Interviewer: The starting design is a nanobody against the chaperone modulatory protein CbpM from Nitrosomonas.

Target: MTLNHNVIDGIIVEDDMEFSLGELSRICAVNAEWIISLVEEGILEPINITSKRWYFSGACLRRVQIIQRLQRDLGVNLAGVALVLQLREEVEILRTRLSTIKSNDTE

Nanobody: EVQLVESGGGVVQPGGSLRLSCAASGFIIGRSAMYWYRQAAGIERELIARIFVSGRTQYVDSVKGRFTISRDNSENTMYLQMNSLRAEDTGLYYCAKILFIGPTEIEFIWGQGTLVTVSS

Co-folded model of the target and the binder:
């Protein structure tokens, strides 16, 4: 099955695209205060955290969709979302290390 | 009203330690992410450390292992423990929080800063 992996609500989203707080809120159909809470929980990182005007990458939109799925499907609070996302990242790191080990073995 | 007051700055020799305090009023400190910034002369303020609502902490590379951010919810105060201080740590230190001011707008609330001087 062909997946539309950079598509959000029928829009193709590239990682280097930038979205304002308002645009992210509108595209993901969530209020801006909720997005701010994700940043304050450390779950989402704007491109320019030191600026008074935040912009978010296309990767941030995909991350928001993952967060919404976790809350919808599992009913976890933001602390639970943070843990799940941390564990996902750790698994990816371990898989990369395993891939490196397997490459060395075939030499 | 939301106010932040830094204290604890001073003059210290290289290798020394200082503990900065950020007393908060007008909000509950444990319900907001909090930030430490520093500003050396002639340079823009730089984020150096933050503590998330969960209590997780994050540091820039230049201070990792030397600085520790913490908070005491009963005192409504955030701290920055600075160890192994270097001359490059000299500057004005600010605590900050984000304030939501409109449908899509944020603003930083700053304290007045506390001066740290690392010199012989």
């Amino acid at each position: 099955m062909t997946l539309n992996h950079n598509v959000i609500d029928g829009i193709i989203v590239e990682d280097d695209m930038e979205f304002s707080l308002g645009e992210l809120s509108r595209i993901c159909a969530v209020n801006a205060e909720w997005i701010i809470s994700l940043v304050e929980e450390g779950i989402l990182e704007p491109i320019n955290i030191t600026s008074k005007r935040w912009y978010f990458s296309g990767a941030c939109l995909r991350r928001v969709q993952i967060i919404q799925r976790l809350q919808r499907d599992l009913g976890v609070n933001l602390a639970g979302v943070a843990l799940v996302l941390q564990l996902r990242e750790e698994v990816e790191i371990l898989r990369t290390r395993l891939s490196t080990i397997k490459s060395n073995d075939t030499e | 009203e939301v106010q932040l007051v830094e204290s604890g700055g001073g003059v210290v020799q290289p290798g020394g330690s200082l503990r900065l305090s950020c007393a908060a009023s007008g909000f509950i400190i444990g319900r907001s992410a909090m930030y430490w910034y520093r500003q050396a002369a002639g340079i823009e303020r730089e984020l150096i450390a933050r503590i998330f609502v969960s209590g997780r902490t994050q540091y820039v590379d230049s201070v990792k292992g030397r600085f520790t951010i913490s908070r005491d919810n009963s005192e409504n105060t955030m701290y920055l423990q600075m160890n192994s201080l270097r001359a490059e740590d000299t500057g004005l230190y600010y605590c900050a929080k984000i304030l939501f001011i409109g449908p899509t707008e944020i603003e930083f609330i700053w304290g007045q800063g506390t001066l740290v001087t690392v010199s012989s």

How does it sit?

Designer: Numbering sequentially along each chain, its CDR2 meets the target's Glu40, Glu41, Gly42 and Glu45, with CDR1 also against Glu40. CDR3 covers a hydrophobic patch around target Ile36 and Trp54. All structures and changes in binding here are computed, not measured.

Interviewer: Binder Phe52 in CDR2 rests against target Glu40, Glu41 and Gly42. Does F52V loosen the hold?

Designer: Yes, the predicted hold is far weaker. No reliable pose emerges, perhaps because valine is too short to cover that stretch.

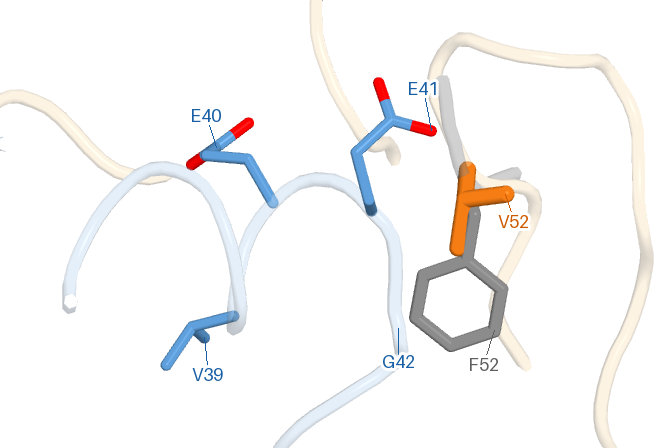
F52V beside target Val39 to Gly42, with the old side chain gray, the new one orange and target residues blue. The close-ups each come from a single predicted structure, whose polar contacts are dashed; a bond that most other predictions lack is treated as absent in the text.

Interviewer: Would F52R, at the same contact, be worth keeping?

Designer: No, predicted binding declines sharply, with no clear placement. The nearby glutamates might suit arginine, but charge apparently cannot replace the ring's packing.

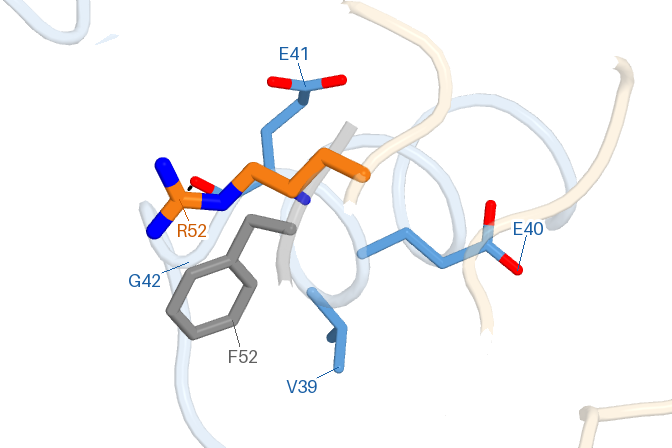
F52R beside target Val39 to Gly42.

Interviewer: Binder Val53 touches target Glu40 and Glu41, sharing a backbone hydrogen bond with the former. What does V53R do to the complex's strength?

Designer: Nothing notable is predicted. Arginine keeps those contacts, reaches target Ser37 and forms a salt bridge with Glu40, while binder Phe108 meets target Thr50. The cost of immobilizing a long side chain may offset these gains.

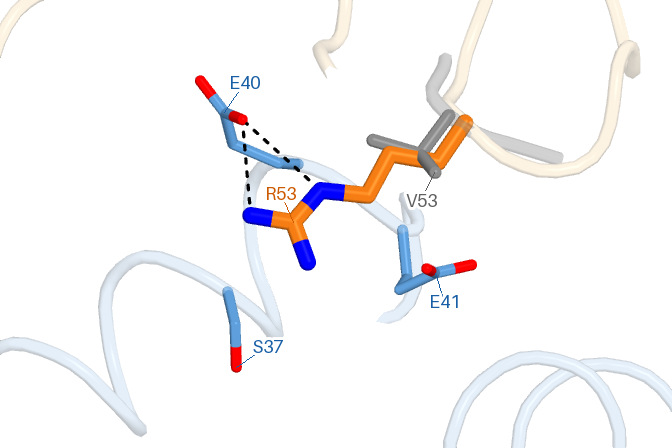
V53R with target Ser37, Glu40 and Glu41.

Interviewer: Does V53I make a better or worse binder?

Designer: Neither; it is predicted to be comparable. The backbone bond and packing persist, so the extra carbon seems to add little.

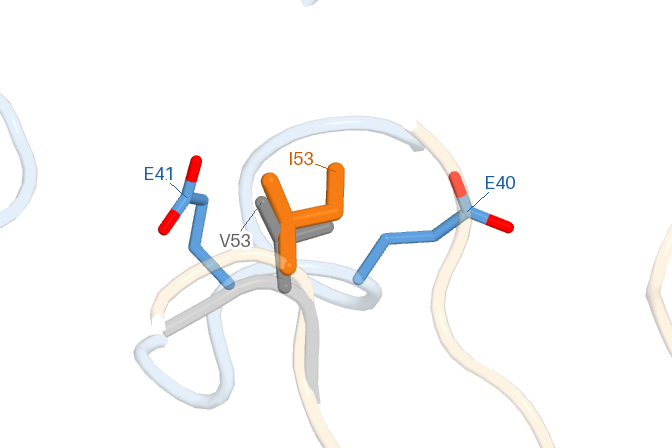
V53I with target Glu40 and Glu41.

Interviewer: Back at the ring over target Glu40 to Gly42, do we lose affinity with F52N?

Designer: Yes, predicted affinity falls steeply, leaving the pose uncertain. Small, polar asparagine probably cannot supply the ring's broad surface.

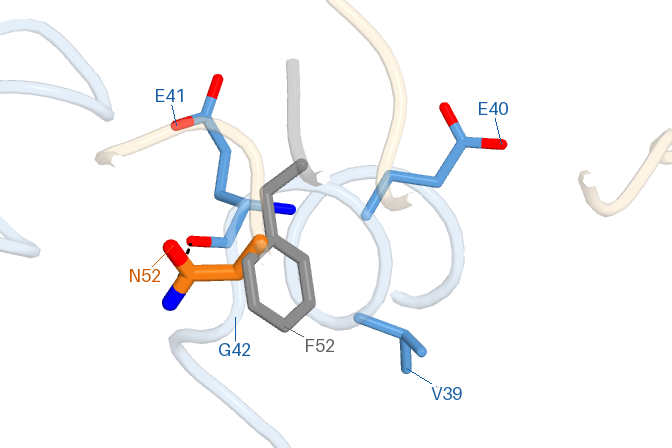
F52N beside target Val39 to Gly42.

Interviewer: Does F52M reduce the hold there?

Designer: Yes, greatly, in the prediction, and this mutant has no dependable pose. Methionine is sizeable and hydrophobic, which suggests that phenylalanine's flat, rigid shape matters.

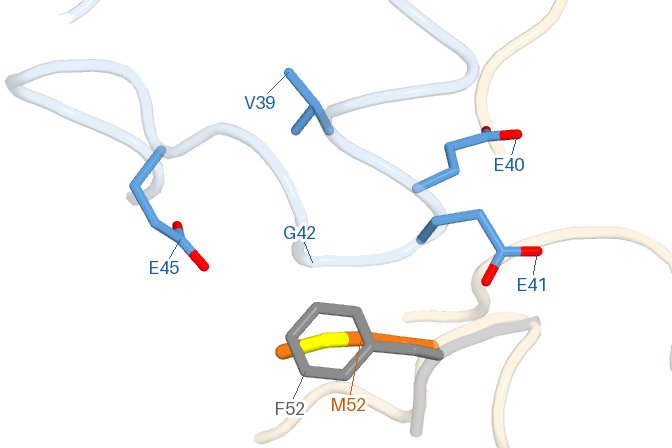
F52M beside target Val39 to Gly42 and Glu45.

Interviewer: Binder Arg50 in CDR2 forms a salt bridge with target Glu45. Is R50Y worth adopting?

Designer: No, modelled binding declines severely, without a settled pose. Neutral tyrosine cannot replace a charge pair that likely anchors CDR2.

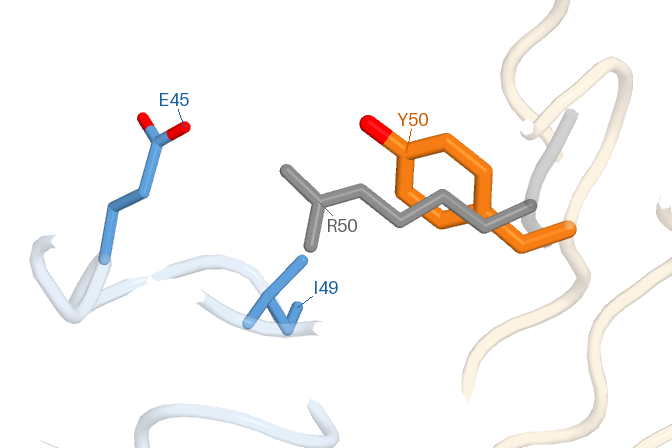
R50Y with target Glu45 and Ile49.

Interviewer: Binder Ala33 in CDR1 lies against target Glu40. How does A33N affect the complex?

Designer: It is predicted to weaken it greatly. No convincing arrangement appears; there may be too little room for asparagine.

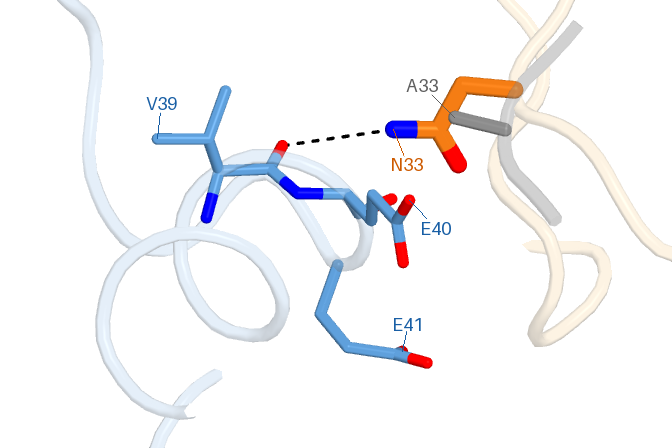
A33N with target Val39, Glu40 and Glu41.

Interviewer: Binder Ile106 in CDR3 contacts target Ile36 and Trp54. Is the I106D mutant better or worse?

Designer: A far worse binder, by prediction, with its placement unresolved. Burying a charge against that hydrophobic patch is probably costly.

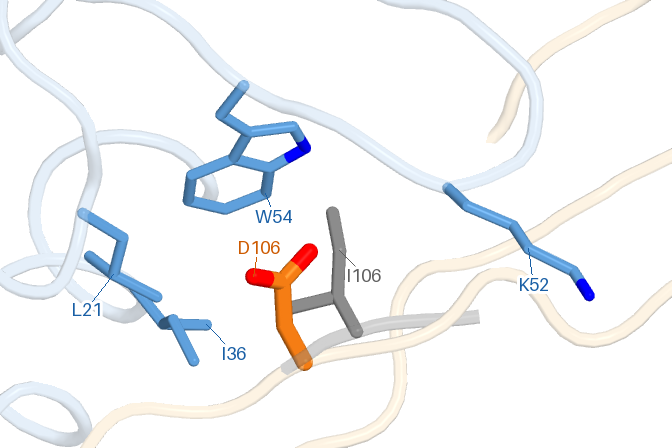
I106D with target Leu21, Ile36, Lys52 and Trp54.

Interviewer: Binder Tyr35 in CDR1 only grazes target Ile49. Does Y35D cost affinity?

Designer: Yes, expected affinity drops sharply, and no trustworthy pose remains. So light a contact doesn't explain that; the tyrosine may support neighboring binder residues.

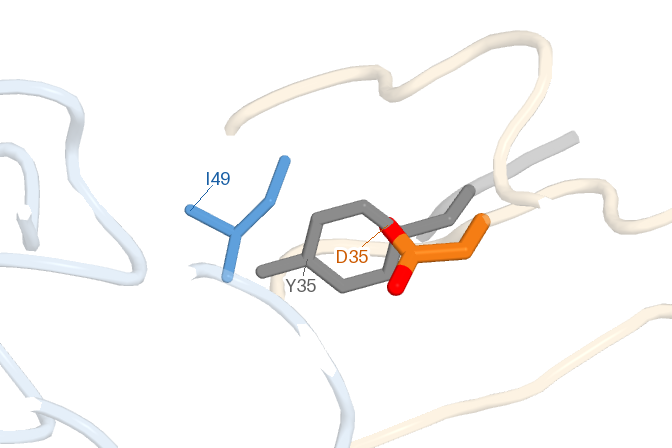
Y35D with target Ile49.

Interviewer: Binder Pro103 in CDR3 brushes target Ala32. Does P103W weaken the hold?

Designer: No, the modelled hold is about the same. Tryptophan also just skims that alanine, so its bulk probably stays outside the interface.

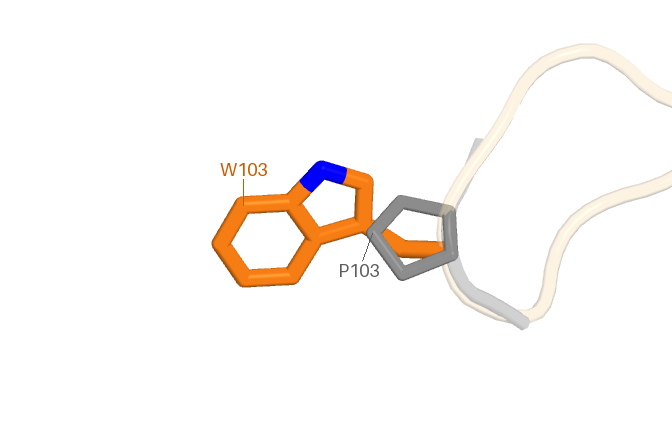
P103W, with no target residue close enough to draw.

Interviewer: Returning to the binder's alanine against target Glu40, would A33K be worth keeping?

Designer: No, computed binding declines steeply, with no clear pose. Crowding likely outweighs any attraction between lysine and glutamate.

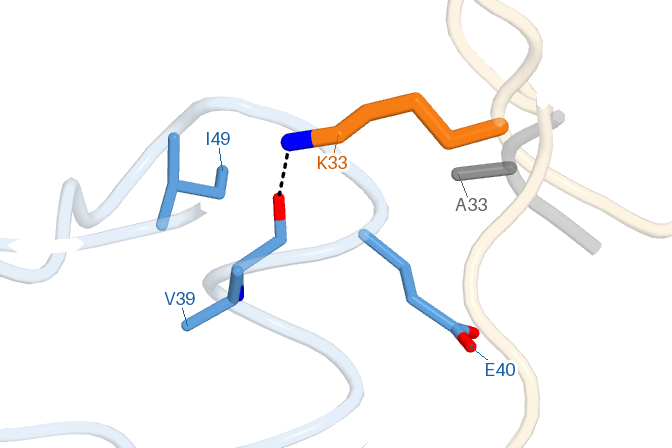
A33K with target Val39, Glu40 and Ile49.

Interviewer: And at the valine touching target Glu40 and Glu41, what does V53D do to the complex?

Designer: It weakens it severely in the prediction, leaving no reliable placement. Since isoleucine and arginine are tolerated, repulsion from the two glutamates is a plausible cause.

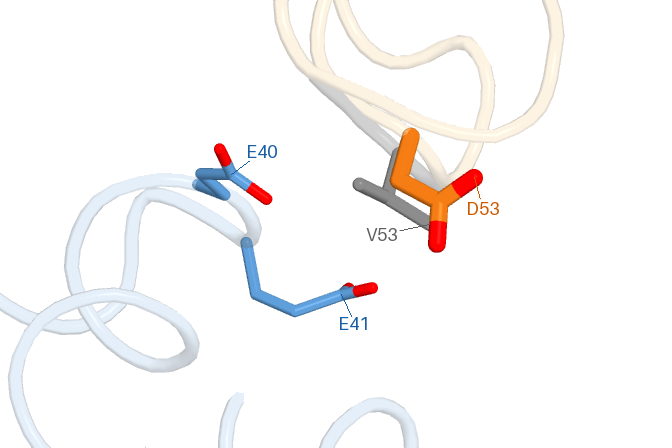
V53D with target Glu40 and Glu41.

Interviewer: The starting design is still the current lead. Its CDR1 Ser32 lightly touches target Glu40. Does S32A make it better or worse?

Designer: A better binder, by prediction, and this becomes the current lead. Alanine still only grazes Glu40, while binder Ile98 gains contact with target Ile36. The substitution may act indirectly, by adjusting how the loops sit.

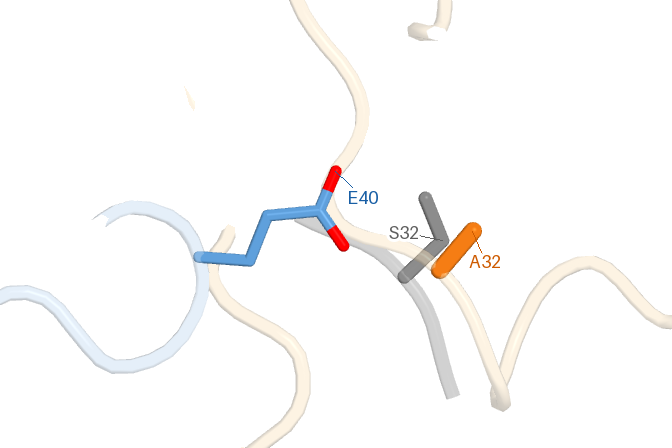
S32A with target Glu40.

Interviewer: If we add I106V, where isoleucine meets target Ile36 and Trp54, do we lose affinity?

Designer: No, we gain predicted affinity, making S32A/I106V the current lead. Valine keeps both contacts and adds target Leu21. A smaller hydrophobic side chain may let CDR3 settle closer.

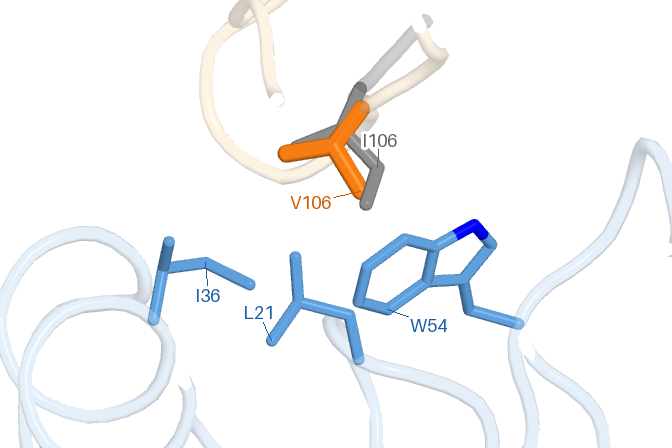
I106V with target Leu21, Ile36 and Trp54.

Interviewer: Binder Phe108 in CDR3 leans on target Ile49 and Trp54. Does adding F108L reduce the hold?

Designer: No, the predicted hold becomes firmer, so it joins the current lead. Leucine only brushes target Ile49 and Thr50, and binder Thr104 loses contact with target Ala32. However, target Glu40 gains a hydrogen bond from binder Ala33's backbone and packing from binder Ile98. Removing bulk may let the nanobody seat better there.

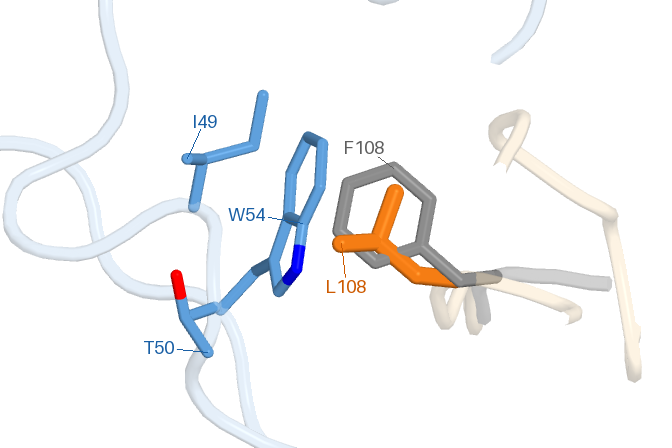
F108L with target Ile49, Thr50 and Trp54.

Interviewer: Binder Ala33 now both touches and hydrogen-bonds to target Glu40. Would A33H be worth adding?

Designer: No, predicted binding falls far below the current lead's, with no credible pose. Like asparagine and lysine, histidine probably overfills the space.

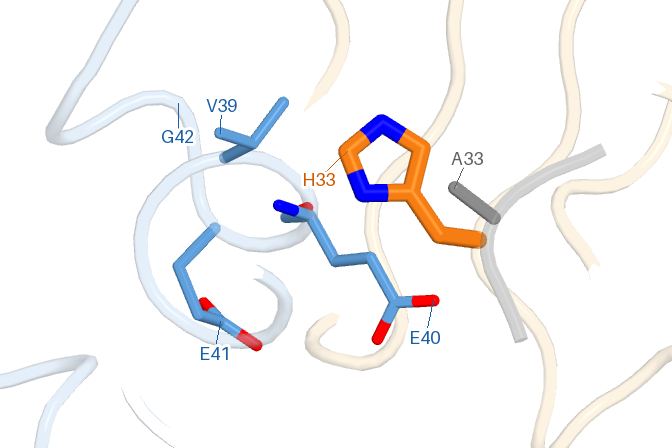
A33H beside target Val39 to Gly42.

Interviewer: Which design ranks best overall?

Designer: S32A/I106V/F108L, which is predicted to bind far better than the start and has a confidently modelled interface.

Sequence: EVQLVESGGGVVQPGGSLRLSCAASGFIIGRAAMYWYRQAAGIERELIARIFVSGRTQYVDSVKGRFTISRDNSENTMYLQMNSLRAEDTGLYYCAKILFIGPTEVELIWGQGTLVTVSS

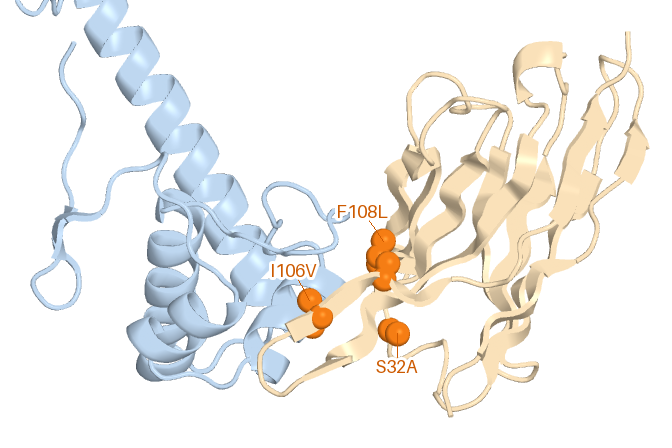
The final complex, with the target pale blue, the binder pale orange and the S32A/I106V/F108L side chains as orange spheres.

Interviewer: What does this target want from a binder?

Designer: Along its acidic stretch, the predictions favor binder Arg50 for the salt bridge, Phe52 for flat aromatic packing and a small Ala33 against target Glu40. Binder position 53 bonds through its backbone and accepts valine, isoleucine or arginine. Nearby in the binder, they favor keeping Tyr35 and choosing alanine over serine at 32.

Around target Ile36 and Trp54, they favor modest hydrophobic side chains: valine at binder position 106 and leucine at 108, off to the side. Binder Tyr37, Arg56, Ile98, Phe100 and Thr104 also make contacts, though no mutant tests them.

In the binder, the predictions argue against enlarging Ala33, replacing Arg50 or Phe52, and putting aspartate at 35, 53 or 106. Despite the target's glutamates, adding positive charge at binder position 33, 52 or 53 brings no predicted gain.